# Fitting a nanobody to a DUF2853 domain-containing protein

This site on a DUF2853 domain-containing protein from Pseudomonadota poses a problem of mixed chemistry. Its largely helical surface sets nonpolar side chains among amides, acids and bases, and a binder must pay for every polar group it takes out of water. All structures and binding outcomes here are computed, not measured.

Target sequence: MADISEYKEALAKHTASINDAALAKMASTYALVMSNRDARNVSCGDAAEKETVRNNFLKKKLGLTDADADLDAAVEAVCVTMKEERMKNRIVFYYLLAEKYNKLGVFA

Starting nanobody sequence: EVQLVESGGGLVQPGGSLRLSCAASGRTISTYDLAWYRQAPGKGRELVAGINSDGGTVYADSVKGRFTISRDNAKNTLYLQMNSLRPEDTAVYYCAAFRWDRYRDPLPDDWDEFYWGQGTLVTVSS

Folding the sequences together gives this model.
């Protein structure tokens, strides 16, 4: 079982209720990605990286068909939500996006 | 383009050991993240162990303390030492390589983003 305690602590700052099962599955799904120092965090200052989150996570993994502009706004909204965190943990970032779109069930 | 060939699978008794090798060709693997996945009949492919380009490792809970992943960049080869094997370790084992790129966020269940070997069968049975 993936150790999710660090992710839960970070998420508690931004959401009232945490779906532990979905978070654990998400952590397991991205375990190899999180082992890479360059991949652990989302860079909100990098427009191309945010485009990748839109295309690969929101569209491809979550299956969203919303307009690109709306998905870009959602990515930016999470960047704003996490603005006090110098390093924006990828699991926390992805969880907040999936929660926003009621797509945590993709990970259950 | 990277080509991966696994070897070292076979039949082994419970409690036994095997060492899997994955020989890479086409490109040096020194900048790649590497992993072993396995797939038992009727189940999805699951991560067994991973090793990133700086040597950091991750293991599935089910294999921690029994399996050791390693890489030899000079030989362009990935290894998996499997000790204390159990019947539930029976599966086809696949070598995988991908390179993290901040402009291409890999999805672990999007298999088109990985280079894959053809697999080697490990059977643990008395």
């Amino acid at each position: 079982m993936a150790d999710i305690s660090e992710y839960k602590e970070a998420l508690a700052k931004h959401t009232a209720s945490i779906n532990d099962a979905a978070l654990a599955k998400m952590a397991s799904t991205y375990a190899l990605v999180m082992s890479n120092r360059d991949a652990r965090n989302v860079s909100c200052g990098d427009a191309a990286e945010k485009e990748t989150v839109r295309n690969n996570f929101l569209k491809k993994k979550l299956g969203l068909t919303d307009a690109d502009a709306d998905l870009d706004a959602a990515v930016e909204a999470v960047c704003v939500t996490m603005k006090e965190e110098r390093m924006k943990n990828r699991i926390v970032f992805y969880y907040l996006l999936a929660e926003k779109y009621n797509k945590l069930g993709v990970f259950a | 383009e990277v080509q991966l060939v696994e070897s070292g699978g076979g039949l082994v008794q419970p409690g036994g050991s095997l060492r899997l090798s994955c020989a890479a060709s086409g490109r040096t693997i020194s900048t790649y993240d590497l992993a072993w996945y396995r797939q038992a009949p009727g189940k999805g492919r699951e991560l067994v162990a991973g090793i990133n380009s700086d040597g950091g490792t991750v293991y599935a809970d089910s294999v921690k303390g029994r399996f050791t992943i390693s890489r030899d960049n000079a030989k362009n080869t990935l290894y998996l030492q499997m000790n204390s094997l159990r019947p539930e370790d029976t599966a086809v084992y696949y070598c995988a390589a991908f390179r993290w790129d901040r402009y291409r966020d890999p999805l672990p269940d999007d298999w088109d983003e990985f280079y894959w070997g053809q697999g080697t069968l490990v059977t643990v049975s008395s």

Residues are numbered sequentially along each chain, not by an antibody scheme. Every swap is in the binder, and each trial is compared with the template, the best design so far.

## CDR3 against the target helices

Q: Binder Y103 rests on target A48 and hydrogen-bonds through its backbone to T52. Does Y103F bring stronger predicted binding than the template's?

A: No, predicted binding weakens. The variant cannot be placed reliably, so its contacts offer no explanation. The tyrosine hydroxyl, the only group removed, may suit these polar surroundings.

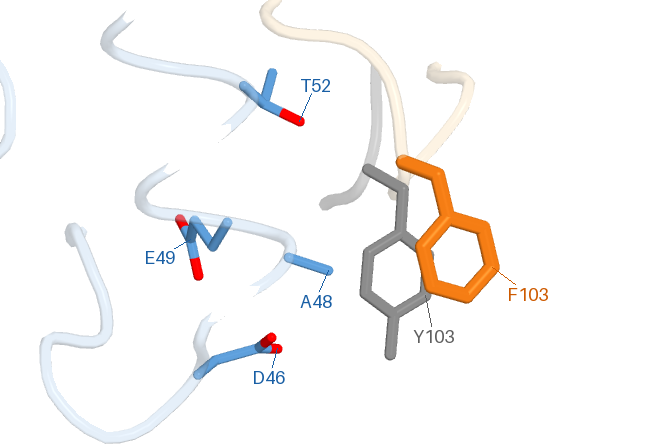
Y103F is shown near target D46, A48, E49 and T52, with the old side chain gray, the new one orange and target residues blue. Dashes in these pictures mark polar contacts in a single prediction; the text goes by what most predictions agree on, which may be fewer bonds.

Q: Binder P106 grazes target Y30 and V33, while binder L107 lies against target Y30, K60 and K61. Is the P106G, L107D variant predicted to be a stronger binder?

A: Yes, far stronger in the model, and it becomes the template. D107 keeps contact with target Y30 and K61 and adds a salt bridge to K61, while G106 touches only lightly. Charge pairing plausibly helps, as might glycine's flexibility, but neither swap is tested alone.

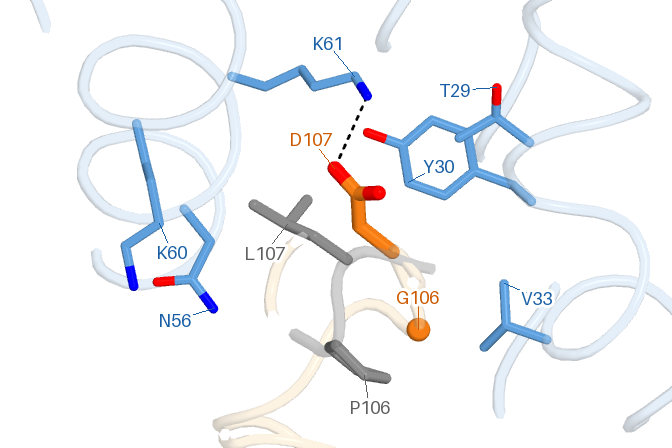
P106G and L107D are shown with target T29, Y30, V33, K60 and K61.

## Around target N36 and N56

Q: Binder W100 covers target V33, D38 and A39. Claim: the W100I variant and the template are predicted to bind about equally. True or false?

A: False; the variant is predicted to bind worse. I100 contacts target L32, V33 and N36, with a backbone hydrogen bond to N36, but leaves D38 and A39. Binder D33 also loses its bond to target N36. A compact, branched side chain probably cannot replace the broad ring.

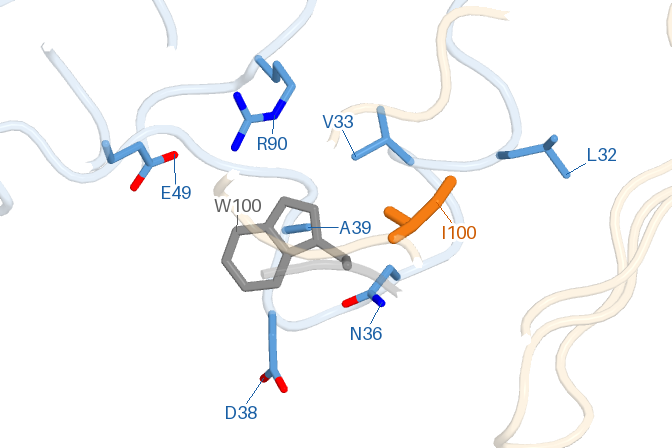
W100I is shown with target L32, V33, N36, D38 and A39.

Q: Binder E113 hydrogen-bonds to target N56. Does E113N strengthen computed binding?

A: No, computed binding weakens. N113 finds no lasting partner, and binder D105 loses its hold on target Y94. The shorter reach, the missing charge or both may be responsible.

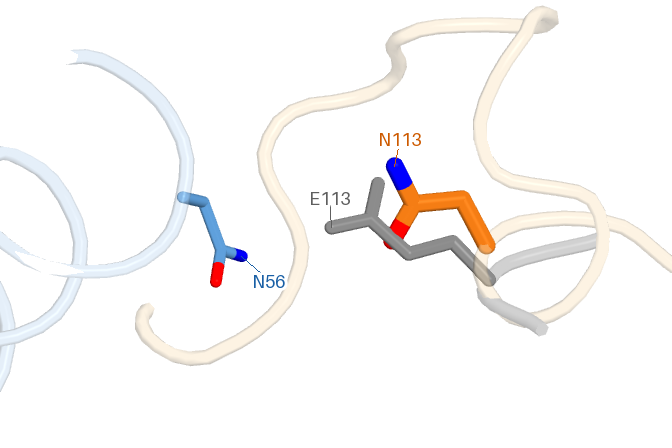
E113N is shown with target N56.

Q: The template's W100 lies over target V33, D38 and A39. Is the W100Y variant expected to be a stronger binder?

A: No, it is expected to bind about as well, and W100 stays. Tyrosine covers the same residues and adds hydrogen bonds to target E49 and R90. Those bonds may only offset the smaller ring or the cost of displacing water.

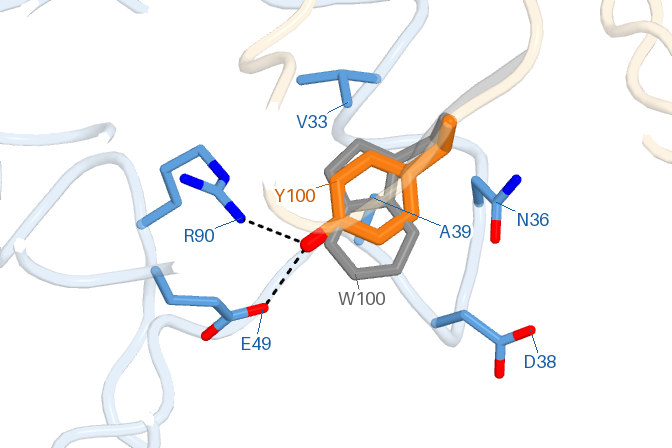
W100Y is shown with target V33, D38, A39, E49 and R90.

Q: In CDR1, binder D33 touches target L32 and hydrogen-bonds to N36. Claim: D33F leaves modelled binding about the same. True or false?

A: True, modelled binding is about equal, so the template keeps D33. F33 sits against target L32 and N36, and binder N52 gains a hydrogen bond to target S35. The new contacts seem to balance the lost bond.

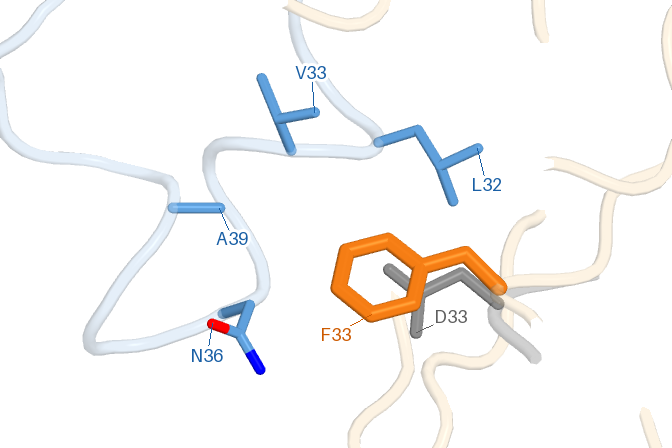
D33F is shown with target L32, V33, N36 and A39.

Q: Binder W100 spans target V33, D38 and A39. Does W100H bring stronger predicted binding?

A: No, predicted binding weakens. H100 hydrogen-bonds to target N36 and touches A39, but gives up V33 and D38. Taken with isoleucine and tyrosine, this suggests that broad aromatic coverage matters more here than an added hydrogen bond.

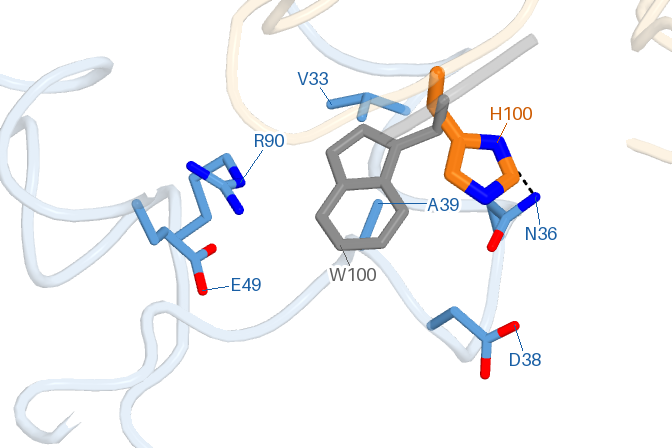
W100H is shown with target V33, N36, D38 and A39.

Q: Binder W100 contacts target V33, D38 and A39, and binder D105 touches and hydrogen-bonds to target Y94. Is the W100F, D105Y variant computed to bind more strongly?

A: No, it is computed to be a far weaker binder. F100 misses target V33, while Y105 trades target Y94 for Y30, N56 and K61, bonding to the N56 backbone. Bulk at 105 may displace the loop, though the two swaps cannot be separated.

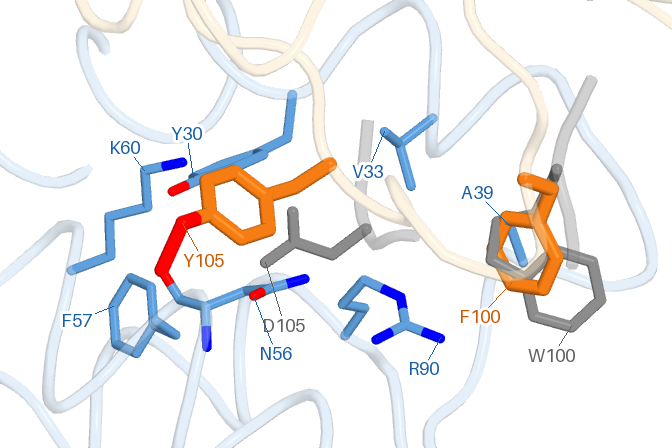
W100F and D105Y are shown with target Y30, V33, A39 and N56.

## The L32–S35 patch and the K60 flank

Q: Binder F98 leans on target V33. Claim: the F98V variant and the template have about equal predicted affinity. True or false?

A: False; the variant is predicted to bind far better and becomes the template. V98 only brushes target L32, but binder W100 now reaches target L32 and N36 while leaving D38. Binder N52 shifts its hydrogen bond from the backbone of target S35 to the side chain. The smaller residue may let its neighbours settle more closely.

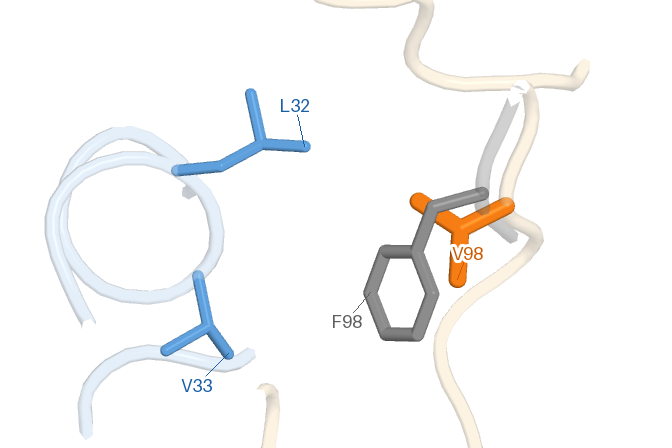
F98V is shown with target L32 and V33.

Q: Binder D33 hydrogen-bonds to target N36, and binder D110 lies against target K60 in a salt bridge. Do D33S and D110E together strengthen modelled binding?

A: No, modelled binding weakens sharply. S33 scarcely reaches target N36, and E110 touches target K60 without the salt bridge. Binder R102 also loses target D46, A48 and T52, although binder R104 gains bonds to target D38 and E49. Either swap could be responsible, but E110 illustrates that keeping a charge need not keep its pairing.

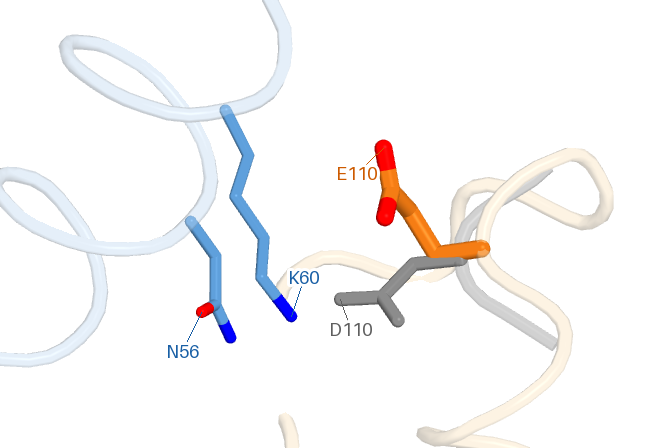
D110E is shown with target N56 and K60.

Q: In CDR2, binder N52 hydrogen-bonds to target S35. Is the N52S variant predicted to be a stronger binder?

A: No, it is predicted to be much weaker. S52 bonds to the backbone of target S35 instead and touches N36. Serine may be too short to reproduce the amide's bond to the side chain.

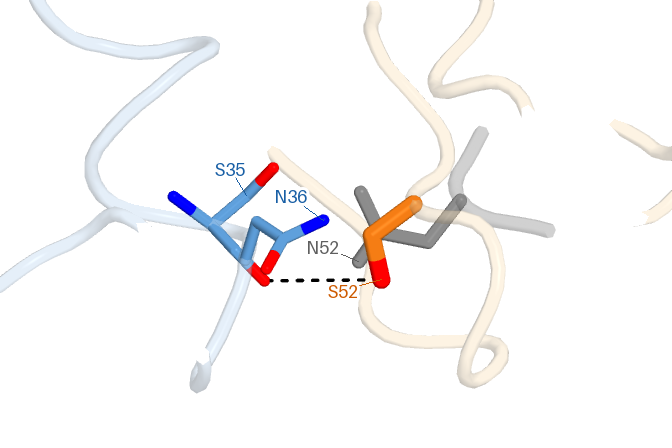
N52S is shown with target S35 and N36.

## Target Y94 and K61

Q: Binder D105 now rests on target N56, and its backbone hydrogen-bonds to Y94. Claim: the D105T variant is expected to match the template. True or false?

A: False; it is expected to bind better, and T105 joins the template. Threonine keeps the same partners, and binder E113 loses its bond to target N56, so the contacts do not explain the gain. A small, neutral polar group may be cheaper to bury than a carboxylate.

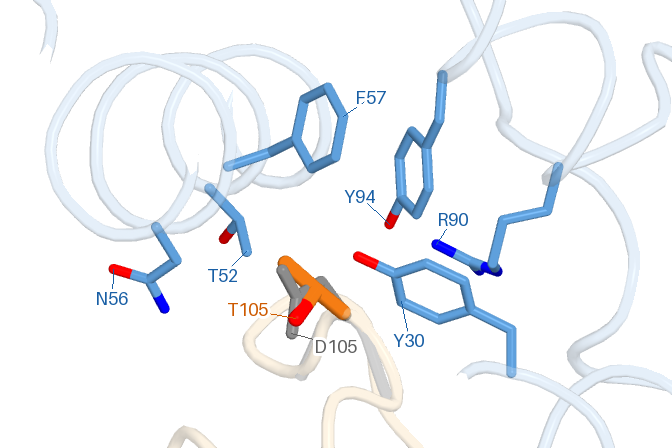
D105T is shown with target T52, N56, R90 and Y94.

Q: Binder D109 forms a salt bridge with target K61. Does D109P bring stronger computed binding?

A: No, computed binding weakens greatly, and no dependable model of the complex emerges. Proline removes the charge and restricts the backbone, and either change could upset the loop's fit.

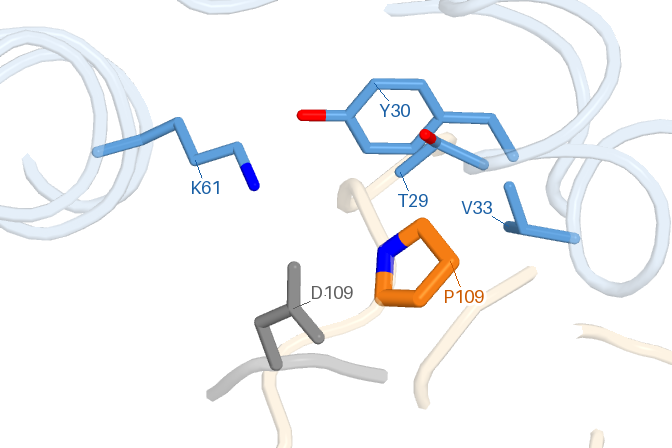
D109P is shown laid onto the earlier design's pose, with target T29, Y30, V33 and K61.

## The margins of the interface

Q: Binder L34 makes only glancing contact with target L32. Is the L34F variant predicted to be a stronger binder?

A: No, it is predicted to bind about as well, and L34 stays. F34 touches target L32 just as faintly, which suggests that this side chain contributes little to the interface.

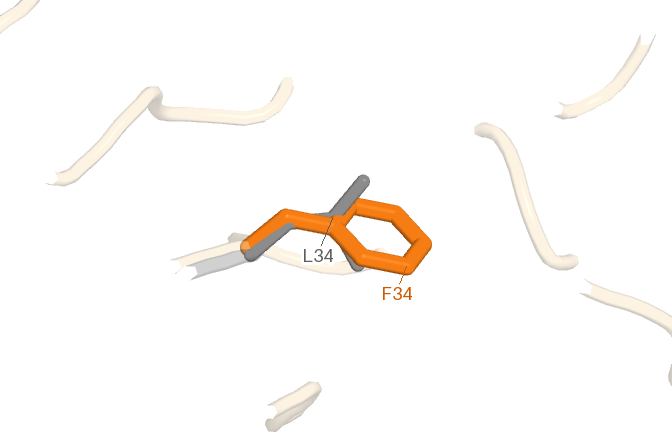
L34F is shown with no target residue close enough to draw.

Q: Binder D112 has no persistent target contact. Claim: the D112Y variant and the template bind about equally in the model. True or false?

A: False; modelled binding is far worse. Y112 also lacks a lasting partner, so contacts do not account for the loss. Aspartate might support the shape of CDR3 or its overall negative charge.

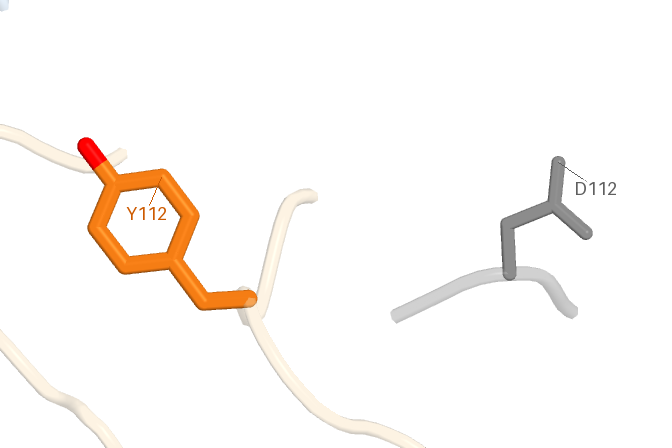
D112Y is shown with the old binder laid onto the new pose and no target residue close enough to draw.

## The helix faces at target N56 and L32

Q: Binder T105 touches target N56 and bonds through its backbone to Y94. Does T105V strengthen predicted binding?

A: No, predicted binding falls steeply. V105 moves against target V33, A39 and R90, and its backbone bond switches to N56. Binder W100 loses target N36 and A39, and binder R102 loses its salt bridge to target D46. Valine has nearly threonine's shape, so the hydroxyl probably helps keep the loop in place.

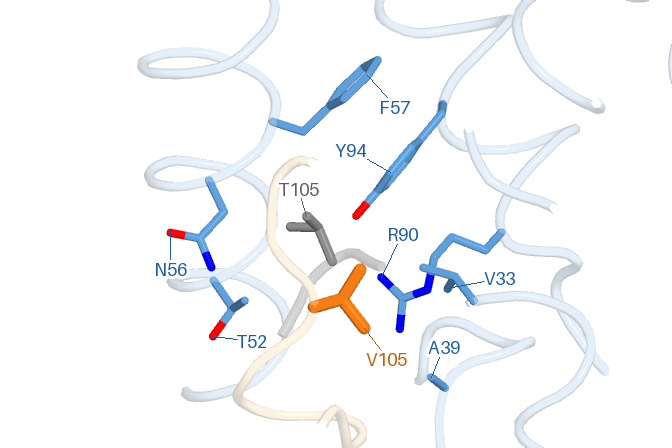
T105V is shown with target V33, A39, N56, R90 and Y94.

Q: Binder R104 just skims target T52 and R90. Is the R104Q variant expected to be a stronger binder?

A: No, it is expected to be weaker. Q104 gains a hydrogen bond to target N56, so the contacts leave the loss unexplained. Arginine's charge may act at longer range on the target's acids.

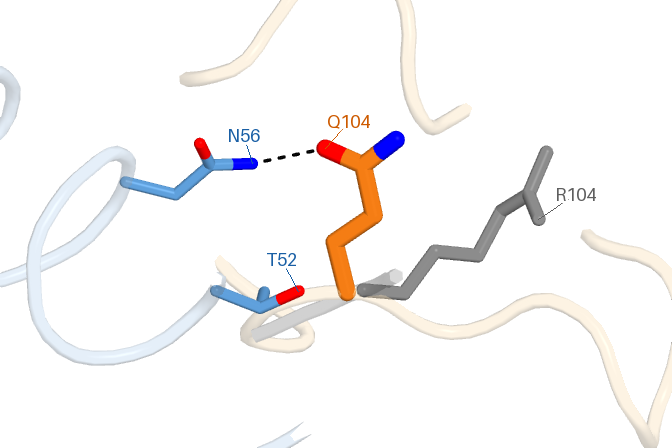
R104Q is shown with target T52 and N56.

Q: Binder A35 sits against target L32. Claim: A35L leaves computed binding about unchanged. True or false?

A: False; computed binding is far worse, and the variant's position on the target is uncertain. Alanine's methyl group may already fill the available space, leaving no room for leucine.

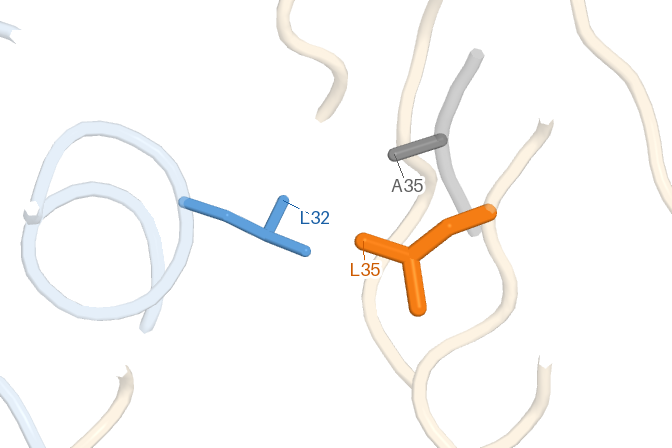
A35L is shown with target L32.

Q: Binder E113 now only grazes target N56. Does E113H bring stronger predicted binding than the template's?

A: No, predicted binding weakens greatly. H113 hydrogen-bonds to target N56, but binder R102 loses its salt bridge to target D46. Since asparagine also fares worse here, glutamate's charge may matter more than that hydrogen bond.

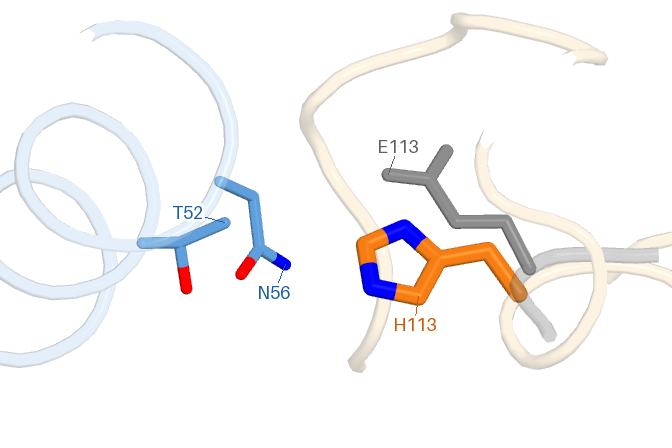
E113H is shown with target T52 and N56.

## What this target wants from a binder

The best design in the series carries F98V, D105T, P106G and L107D. It is predicted to bind far better than the start, with a confidently modelled interface.

Final nanobody sequence: EVQLVESGGGLVQPGGSLRLSCAASGRTISTYDLAWYRQAPGKGRELVAGINSDGGTVYADSVKGRFTISRDNAKNTLYLQMNSLRPEDTAVYYCAAVRWDRYRTGDPDDWDEFYWGQGTLVTVSS

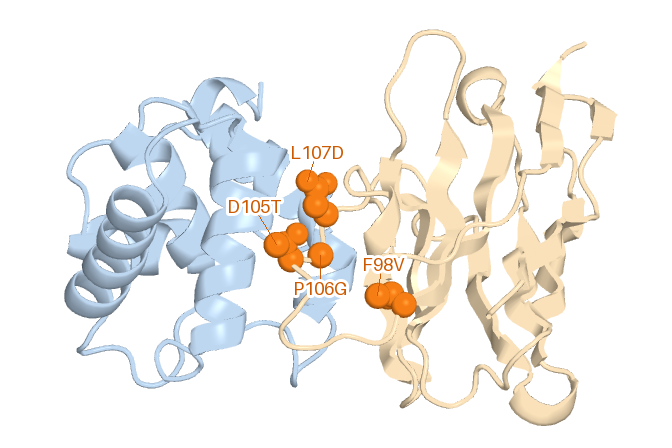
The whole final complex is shown with the target pale blue, the binder pale orange and side chains that differ from the start as orange spheres.

The predictions favor an interface carried mainly by CDR3, with charges matched to the target's. Binder D107 and D109 pair with target K61, binder D110 with target K60, and binder R102 with target D46. Over target L32, V33, N36 and A39, they favor a large aromatic at binder position 100: tryptophan, with tyrosine about equal where tested.

Near target L32, small nonpolar side chains are preferred at binder positions 35 and 98. Position 105 does best with the small, polar threonine, position 103 with tyrosine, and position 52 with an asparagine that reaches target S35. Binder positions 33 and 34 tolerate phenylalanine without benefit.

The predictions argue against leucine at binder position 35, serine at 52, isoleucine or histidine at 100, proline at 109, and removing the hydroxyl at 103 or 105. They also favor keeping binder R104, D112 and E113, charged residues that make little direct contact yet are costly to replace.